# Substitutions in a minibinder against a YgjP-like metallopeptidase domain

The target was a YgjP-like metallopeptidase domain-containing protein from Pseudomonadota.

Target sequence: MGLFQTISEVRRRTARPLPETLAVEIDRRIVPVRLRVNARARRLTLRLPIGTDSPVVTVPPRVNEAAVRAFLHEHRAWLAERMARRPQPVPFRAGETVPFRGTPHLIHHDGRMRGGVRAEIGEDGVARLVVSGDPLALPRRVSTFLRREAEAAINHAVRRDTAALGVAAKAVRIRDTTSRWGSCTSDGILSFSWRVVLAPPFVLDYLVAHEVAHLVEMNHSPAFWRLVARLHPEARQGRLWLKQHGPLLHAIGPRDA

Starting binder sequence: MIEIKKEKYYLPDFPDDDDDDDGEIVQEWFDSKDYDLYVVYYFEYDGYYWSYSKIEYYVKKKK

Co-folded model of the target and the binder:
Amino acid sequence: MGLFQTISEVRRRTARPLPETLAVEIDRRIVPVRLRVNARARRLTLRLPIGTDSPVVTVPPRVNEAAVRAFLHEHRAWLAERMARRPQPVPFRAGETVPFRGTPHLIHHDGRMRGGVRAEIGEDGVARLVVSGDPLALPRRVSTFLRREAEAAINHAVRRDTAALGVAAKAVRIRDTTSRWGSCTSDGILSFSWRVVLAPPFVLDYLVAHEVAHLVEMNHSPAFWRLVARLHPEARQGRLWLKQHGPLLHAIGPRDA
Amino acid sequence: MIEIKKEKYYLPDFPDDDDDDDGEIVQEWFDSKDYDLYVVYYFEYDGYYWSYSKIEYYVKKKK
Repeated sequence: MGLFQTISEVRRRTARPLPETLAVEIDRRIVPVRLRVNARARRLTLRLPIGTDSPVVTVPPRVNEAAVRAFLHEHRAWLAERMARRPQPVPFRAGETVPFRGTPHLIHHDGRMRGGVRAEIGEDGVARLVVSGDPLALPRRVSTFLRREAEAAINHAVRRDTAALGVAAKAVRIRDTTSRWGSCTSDGILSFSWRVVLAPPFVLDYLVAHEVAHLVEMNHSPAFWRLVARLHPEARQGRLWLKQHGPLLHAIGPRDA
Repeated sequence: MIEIKKEKYYLPDFPDDDDDDDGEIVQEWFDSKDYDLYVVYYFEYDGYYWSYSKIEYYVKKKK
């Protein structure tokens, strides 16, 4: 009853501008919701962007503010649950633990002024990303290492899988995307999130097989899935792993600007 | 509830950071001669891409 609104009731009838944020009470806390305007006149959207604590509501250009507040109120329980279950950010910092190829690695600065970043297992059995150089550069050095490792692993898997299918990719690109792990354009450009290198190797292999298979089958047909399974027999395990752990990987390290 | 055929209404694509239309919850109003109607779409991440998890329809007959 109280949530039903017609399109005429949603539209703004005054010249008063919409605020940049709207406050919503969630579990006795006031949560600011960022407001974005969309040219579509009939749609309100709500999301919590991956890697943030800042919910976003997207609204029509001439929306009534009261309608937006009603929409946010209606979905405040959903927003509370999403925010409570959101993975906590993990910065690149000495003493933090981050996954690398599926194994937790302790970030450790060795105190040396020269050197780069290397992955190693200490005599104590603890896997580490060992960082040398300026301590203030540690986050950038870890990011560079992980991106280089991703590039190497992805290019290796792409060469293997394209050879197996007798096809070629036009290009392979490394991105920091949030909506998907990879993509394939109609002209054969493959793109992957660098964050795939944080996952176990069998997951990275699945993601590459998935996009390489799109060079042959653009749709998710039975033929497509047969290609993926031929390239990577653990494809189902890879998909399940990503469902359970994928959101966590997006919270690790900084986002590209 | 009135069952609404999918092809008559544009369903949003999965979320993208740069996409103005993306959302985990999407509410859209539709014109009908005899009814006021809006639809609420809920999206869920399935490990690779976003898909619909639930759709709710709200309808009221016009005078």

All structures and outcomes here came from computation and lack experimental confirmation.

## 1. Asp22Leu

Consider Asp22Leu in the binder: relative to the starting sequence, predicted affinity fell. The loop aspartate had only grazed target Thr45 and Arg47, and with leucine the complex could not be placed reliably. A negative charge may have suited this arginine-rich surface better than a hydrocarbon.

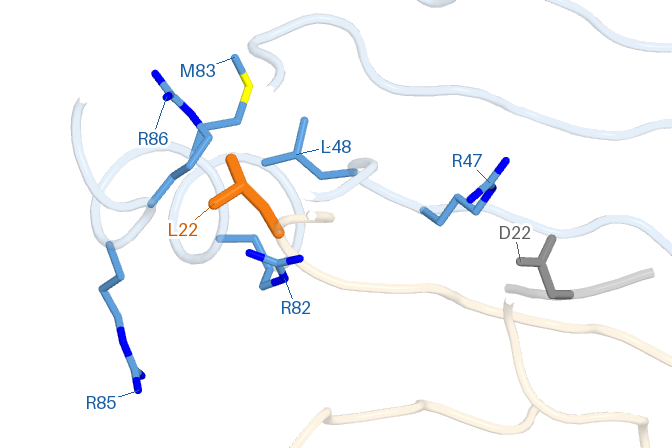
Asp22Leu laid onto the earlier pose near target Arg47 and Arg82, with the old side chain gray, the new one orange and target residues blue. Dashes in these pictures mark polar contacts in a single prediction; only those that persist from model to model count as bonds in the text.

## 2. Lys5Leu

The Lys5Leu variant was predicted to bind better and became the parent sequence, the base for subsequent substitutions. Neither side chain at this helix position touched the target consistently, so the contacts did not explain the gain.

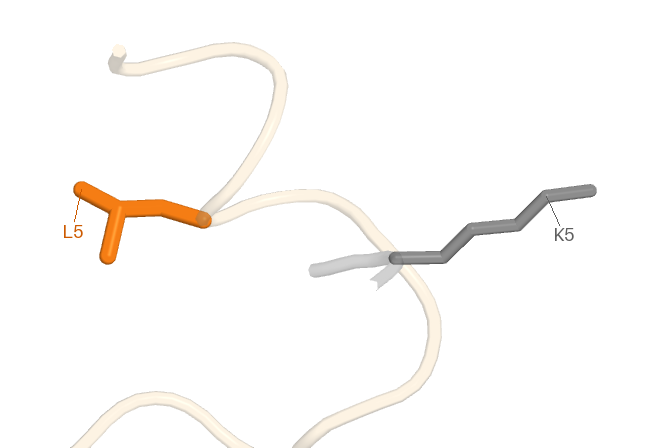
Lys5Leu, with the old binder laid onto the new pose and no target residue close enough to draw.

## 3. Ile25Ser

The sequence containing Ile25Ser bound about as tightly as the parent sequence in the prediction and was not kept. In the binder's first strand, Ile25 had paired its backbone with target Leu46 and nestled against Leu46, Phe71, His75 and Trp78. The small, polar serine met only target Arg47. The pose shifted, however, and binder residues 22, 24 and 26 formed new backbone hydrogen bonds that may have compensated.

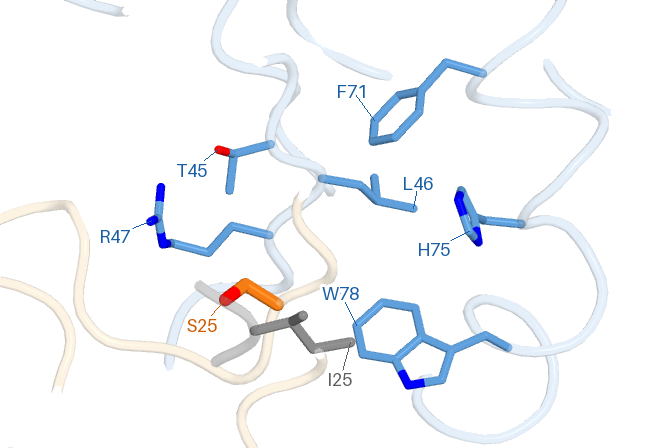
Ile25Ser beside target Leu46, Arg47, Phe71, His75 and Trp78.

## 4. Asp31Glu, Tyr38Phe, Tyr49His

Introduced together, Asp31Glu, Tyr38Phe and Tyr49His impaired predicted binding and were dropped. Glu31 switched its salt bridge from target Arg42 to Arg11, and Phe38 spread across target residues 4–7 and Val10. His49 lost the tyrosine's contacts with target His210 and His220, and the shifted pose broke binder Glu24's backbone pairing. No single substitution could be blamed.

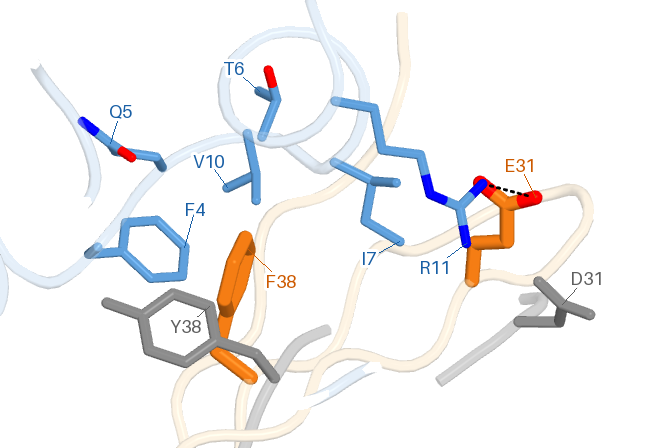
Tyr38Phe and Asp31Glu near target Phe4, Ile7 and Arg11, with the old binder laid onto the new pose.

## 5. Tyr38Phe, Tyr45Asn, Tyr48Leu

Consider Tyr38Phe, Tyr45Asn and Tyr48Leu: predicted affinity fell sharply, leaving no dependable complex. Binder Tyr38 had touched target Phe4, Tyr45 had hydrogen-bonded to target Trp181, and Tyr48 had lain against target Trp181, Leu207 and His210 while hydrogen-bonding to Glu211. Their separate contributions could not be resolved.

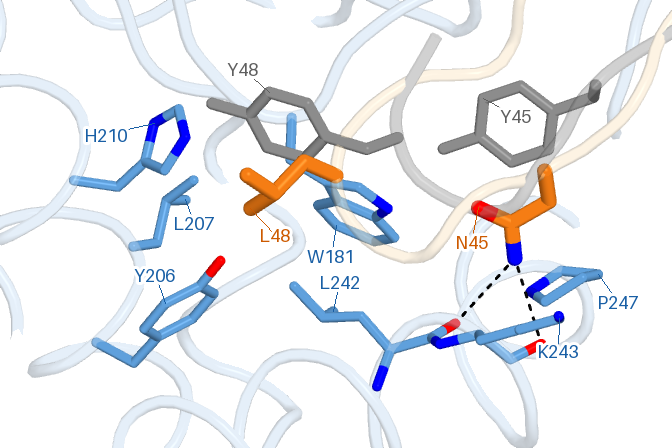
Tyr48Leu and Tyr45Asn near target Trp181, Leu207 and His210.

## 6. Tyr38Phe

The Tyr38Phe variant was dropped, with far worse predicted binding. This second-strand residue still touched target Phe4 and added Leu3, but binder Trp29 lost its contacts with target Thr6 and Arg42, including a backbone hydrogen bond. Removing the hydroxyl may thus have unsettled the neighboring strand in this background.

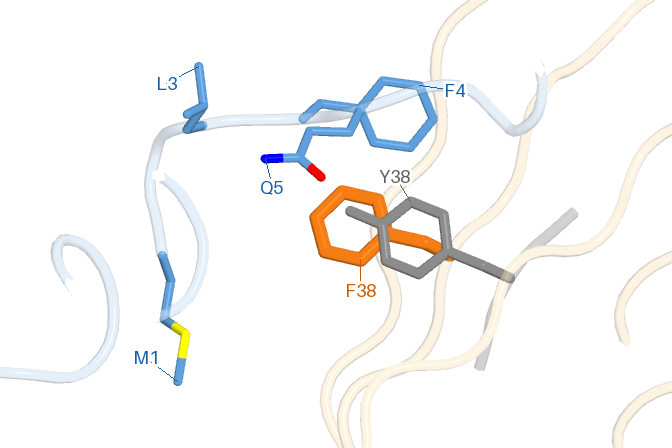
Tyr38Phe beside target Leu3 and Phe4.

## 7. Asp20Pro, Glu24Phe, Glu56Phe

The sequence containing Asp20Pro, Glu24Phe and Glu56Phe was predicted to bind more loosely and was discarded. Glu24 had hydrogen-bonded to the backbone of target Leu46 and Leu48, touched Arg47 and Trp78, and formed a salt bridge with Arg82. In the shifted pose, phenylalanine retained only Arg47, a plausible cost. Pro20 also lost a backbone hydrogen bond to target Asn38, while position 56 had little contact either way.

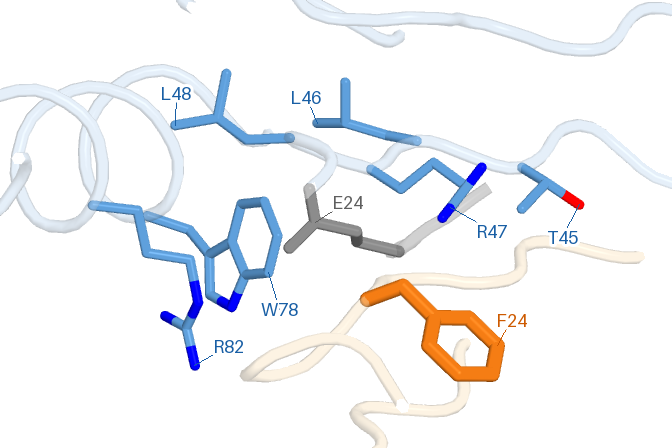
Glu24Phe near target Leu46, Arg47, Trp78 and Arg82.

## 8. Asp20Gln, Asp46Glu, Tyr58Phe

Introduced together, Asp20Gln, Asp46Glu and Tyr58Phe had little effect on predicted binding and were not kept. Gln20 lost the hydrogen bond to target Asn38, while the longer Glu46 reached target Lys243 for a salt bridge. Phe58 touched target Met1 and Phe4 as tyrosine had. The gain and loss may have cancelled.

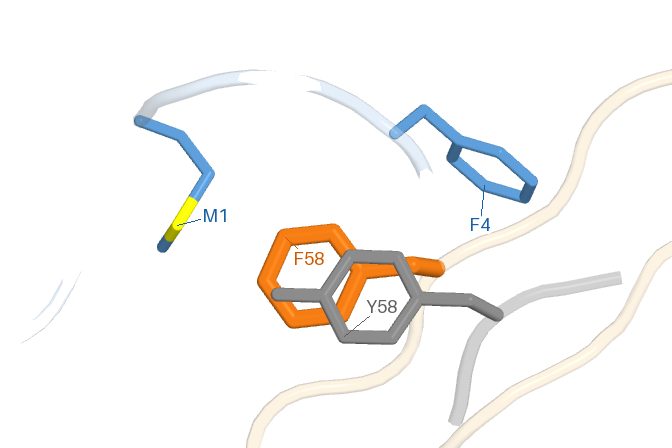
Tyr58Phe beside target Met1 and Phe4.

## 9. Asp21Tyr, Tyr38Phe, Tyr48Leu

Consider Asp21Tyr, Tyr38Phe and Tyr48Leu: predicted affinity rose, and all three entered the parent sequence. As the pose shifted, loop residue 21 exchanged target Asn38 and Arg40 for Arg47 and Ser179. Leu48 gave up the hydrogen bond to target Glu211 but kept Trp181, Leu207 and His210 and added Tyr206, a largely hydrophobic setting suited to leucine. Phe38 stayed against target Phe4.

Binder Asp20 also gained backbone pairing with target Ile50, and Asp22 a salt bridge with target Arg82. Tyr38Phe had been costly alone, so its effect appeared to depend on its companions.

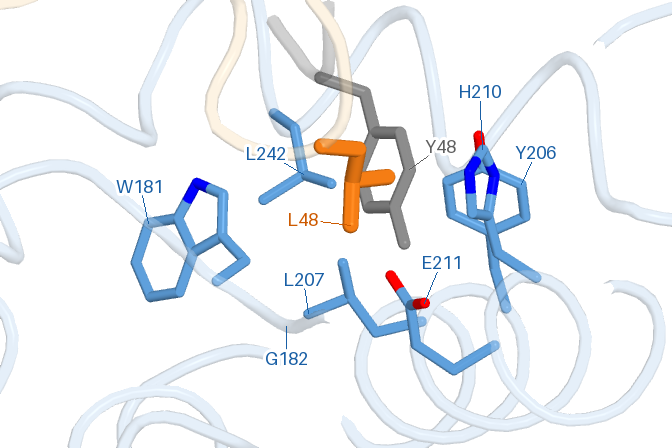
Tyr48Leu among target Trp181, Tyr206, Leu207, His210 and Glu211.

## 10. Tyr45Asn

The Tyr45Asn variant was predicted to bind far worse and was dropped. The second-strand tyrosine had rested against target Ser179 and Arg180, and asparagine yielded no credible complex. This parent sequence may have relied on the ring's broad surface there.

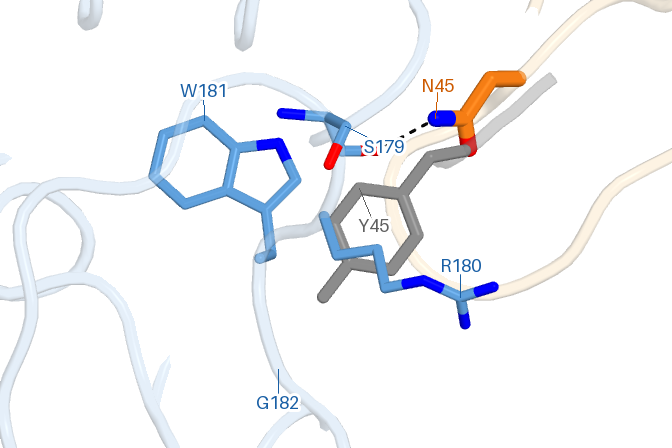
Tyr45Asn beside target Ser179, Arg180 and Trp181.

## 11. Val40Asp

The sequence containing Val40Asp bound far more loosely in the prediction, and its position on the target was uncertain. Val40, in the second strand, had only brushed target Leu3 and His75. Aspartate favors strands less than valine and would sit near target Glu74, either of which might have mattered in this background.

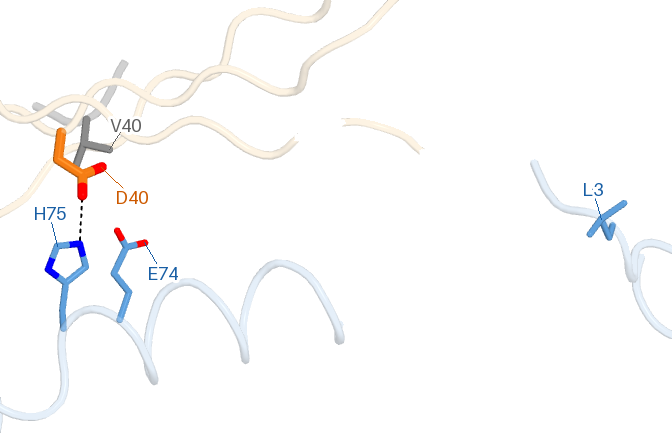
Val40Asp near target Leu3, Glu74 and His75.

## 12. Tyr10Leu, Asp31Glu, Tyr49His

Introduced together, Tyr10Leu, Asp31Glu and Tyr49His greatly impaired predicted binding and were dropped. Position 10 made no lasting contact. Glu31 traded the salt bridge with target Arg42 for hydrogen bonds to Thr6 and Ser8, while His49 kept target Trp225, lost His220 and gained Arg239. Binder Asp22 also lost its salt bridge with target Arg82. The broken charge pairs may have contributed, although others formed.

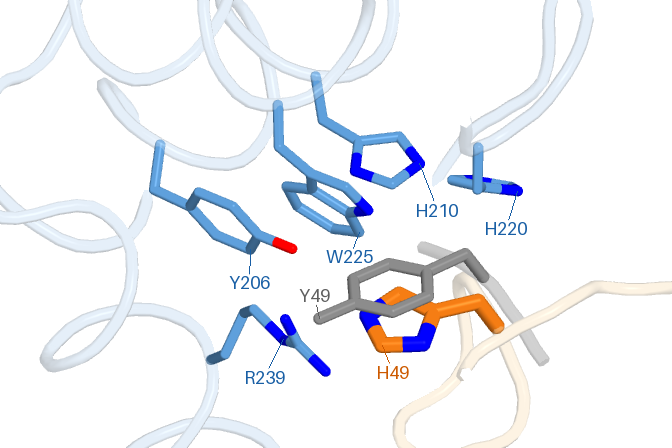
Tyr49His near target His220, Trp225 and Arg239.

## 13. Asp31Asn, Asp46Asn, Gly47Arg

Consider Asp31Asn, Asp46Asn and Gly47Arg: predicted affinity dropped steeply, and no reliable complex emerged. Asp31 had formed a salt bridge with target Arg42, Asp46 had grazed target Trp181, and Gly47 had paired with that tryptophan's backbone. All three substitutions made the binder more positive, probably a poor match for the target's arginines. Arg47 may also have crowded the binder's loop.

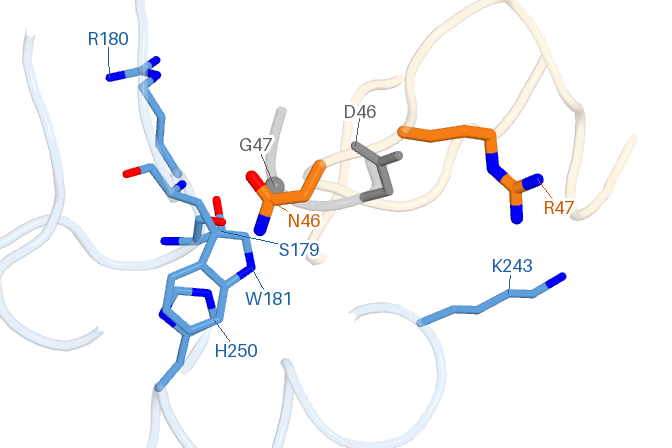
Gly47Arg and Asp46Asn laid onto the earlier pose near target Arg180, Trp181 and Lys243.

## 14. Gln27Leu, Asp31Glu, Tyr45Asn

The variant with Gln27Leu, Asp31Glu and Tyr45Asn was predicted to bind better and became the parent sequence. Leu27 preserved backbone pairing with target Leu44 and contact with Phe71, adding hydrophobic contact with Leu44. Glu31 formed salt bridges with both target Arg11 and Arg42, whereas aspartate had reached only Arg42. Asn45 kept target Arg180 but lost Ser179.

Binder Asp18 and Tyr21 gained hydrogen bonds to target Arg180, and Asp36 a salt bridge with target Arg11. These additions may have offset Tyr45Asn, which had been damaging alone, but credit belonged to the combination.

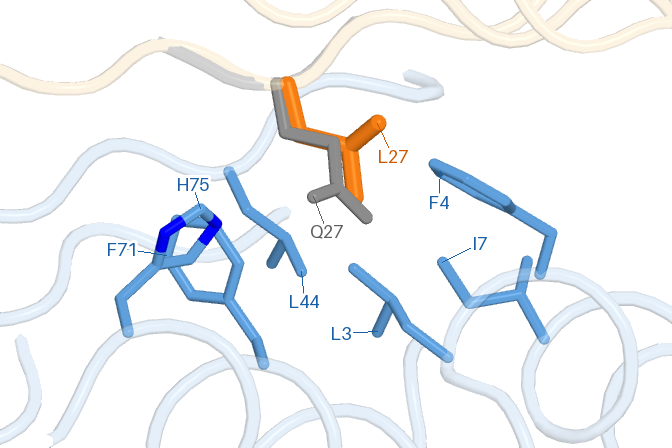
Gln27Leu beside target Leu44 and Phe71.

## 15. Val40Asp, Tyr49His, Tyr58Lys

The sequence containing Val40Asp, Tyr49His and Tyr58Lys bound with much the same predicted tightness and was not kept. Asp40 hydrogen-bonded to target His75 but approached the like-charged Glu74. Previously unengaged, position 58 now touched target Phe4 and formed a salt bridge with Glu74, perhaps easing that repulsion. His49 retained target His220 and Trp225 but lost His210 and Arg239.

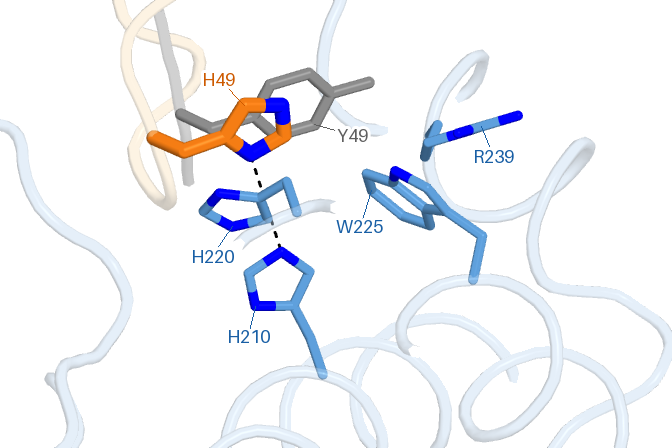
Tyr49His near target His210, His220, Trp225 and Arg239.

## 16. Leu27Ala, Glu44Arg, Asn45Gly

Introduced together, Leu27Ala, Glu44Arg and Asn45Gly severely impaired predicted binding, leaving no trustworthy pose. Alanine removed most of the side chain that had met target Leu44 and Phe71. Arg44 put positive charge where glutamate had grazed target Arg82, and Gly45 removed the side chain beside target Arg180. Any of these could have contributed.

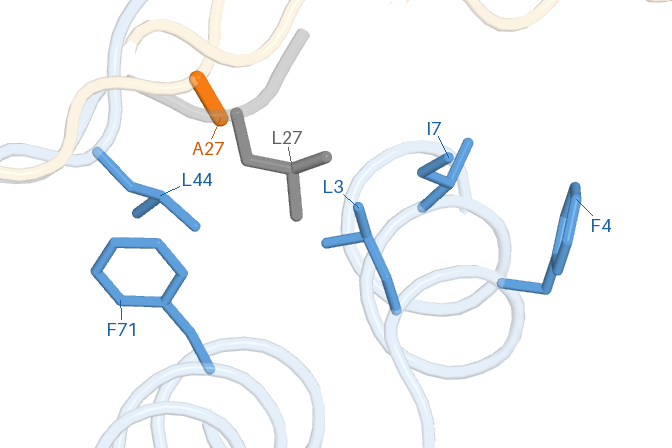
Leu27Ala beside target Leu44 and Phe71.

## 17. Tyr9Gly

Consider Tyr9Gly: predicted affinity was essentially unchanged, and the parent sequence stayed. This loop position made no persistent target contact with either residue, consistent with the neutral outcome.

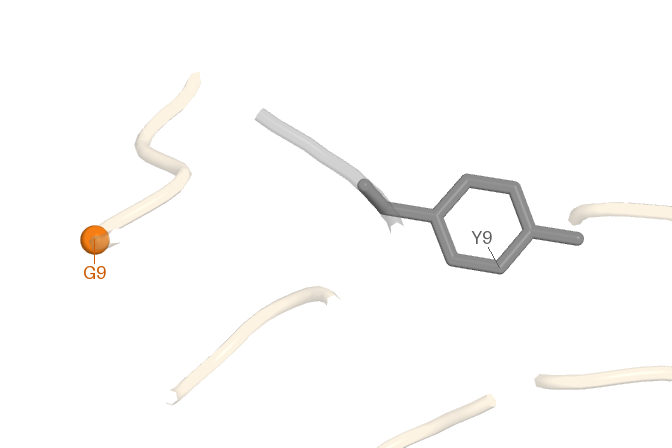
Tyr9Gly, with the old binder laid onto the new pose and no target residue close enough to draw.

## The final design

Variant 14 was best overall, with a confidently modelled interface and far better predicted binding than the start. It carried Lys5Leu, Asp21Tyr, Gln27Leu, Asp31Glu, Tyr38Phe, Tyr45Asn and Tyr48Leu.

Final binder sequence: MIEILKEKYYLPDFPDDDDDYDGEIVLEWFESKDYDLFVVYYFENDGLYWSYSKIEYYVKKKK

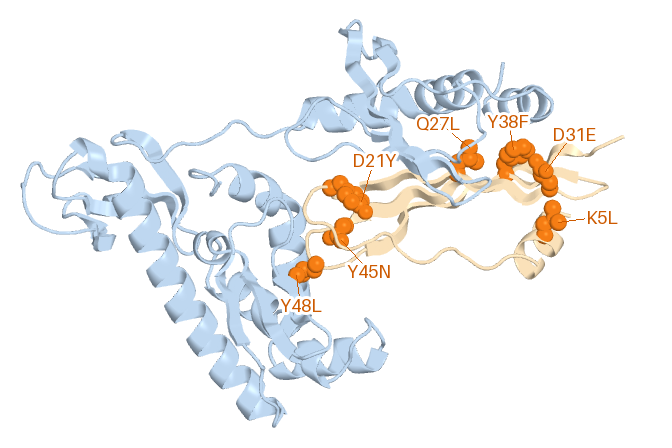
The final complex, with the target pale blue, the binder pale orange and side chains differing from the start as orange spheres.

## What the predictions favored

The predictions favored a binder strand whose residues 25, 27 and 29 paired with the backbone of target Leu46, Leu44 and Arg42. Hydrophobic Ile25, Leu27 and Trp29 covered the patch formed by target Leu44, Leu46, Phe71 and Trp78, although serine at 25 was tolerated with a shifted pose.

Acidic binder residues matched the surrounding target arginines: Asp17 with Arg180, Asp18 and Glu24 with Arg47, Asp22 with Arg82, Glu28 with Arg43, and Glu31 with Arg11 and Arg42. A second binder patch used Gly47 for backbone pairing with target Trp181, hydrophobic Leu48 against target Tyr206, Leu207 and His210, and aromatic Tyr49 against target His210, His220 and Trp225.

The predictions disfavored replacing Asp22 with leucine, and combinations that removed acids or added positive charge near the target's arginines. No variant with His49 improved on its parent sequence. Substitutions at binder positions 38, 40 and 45 were costly alone yet acceptable in certain combinations, so they are best judged in the full sequence that will carry them.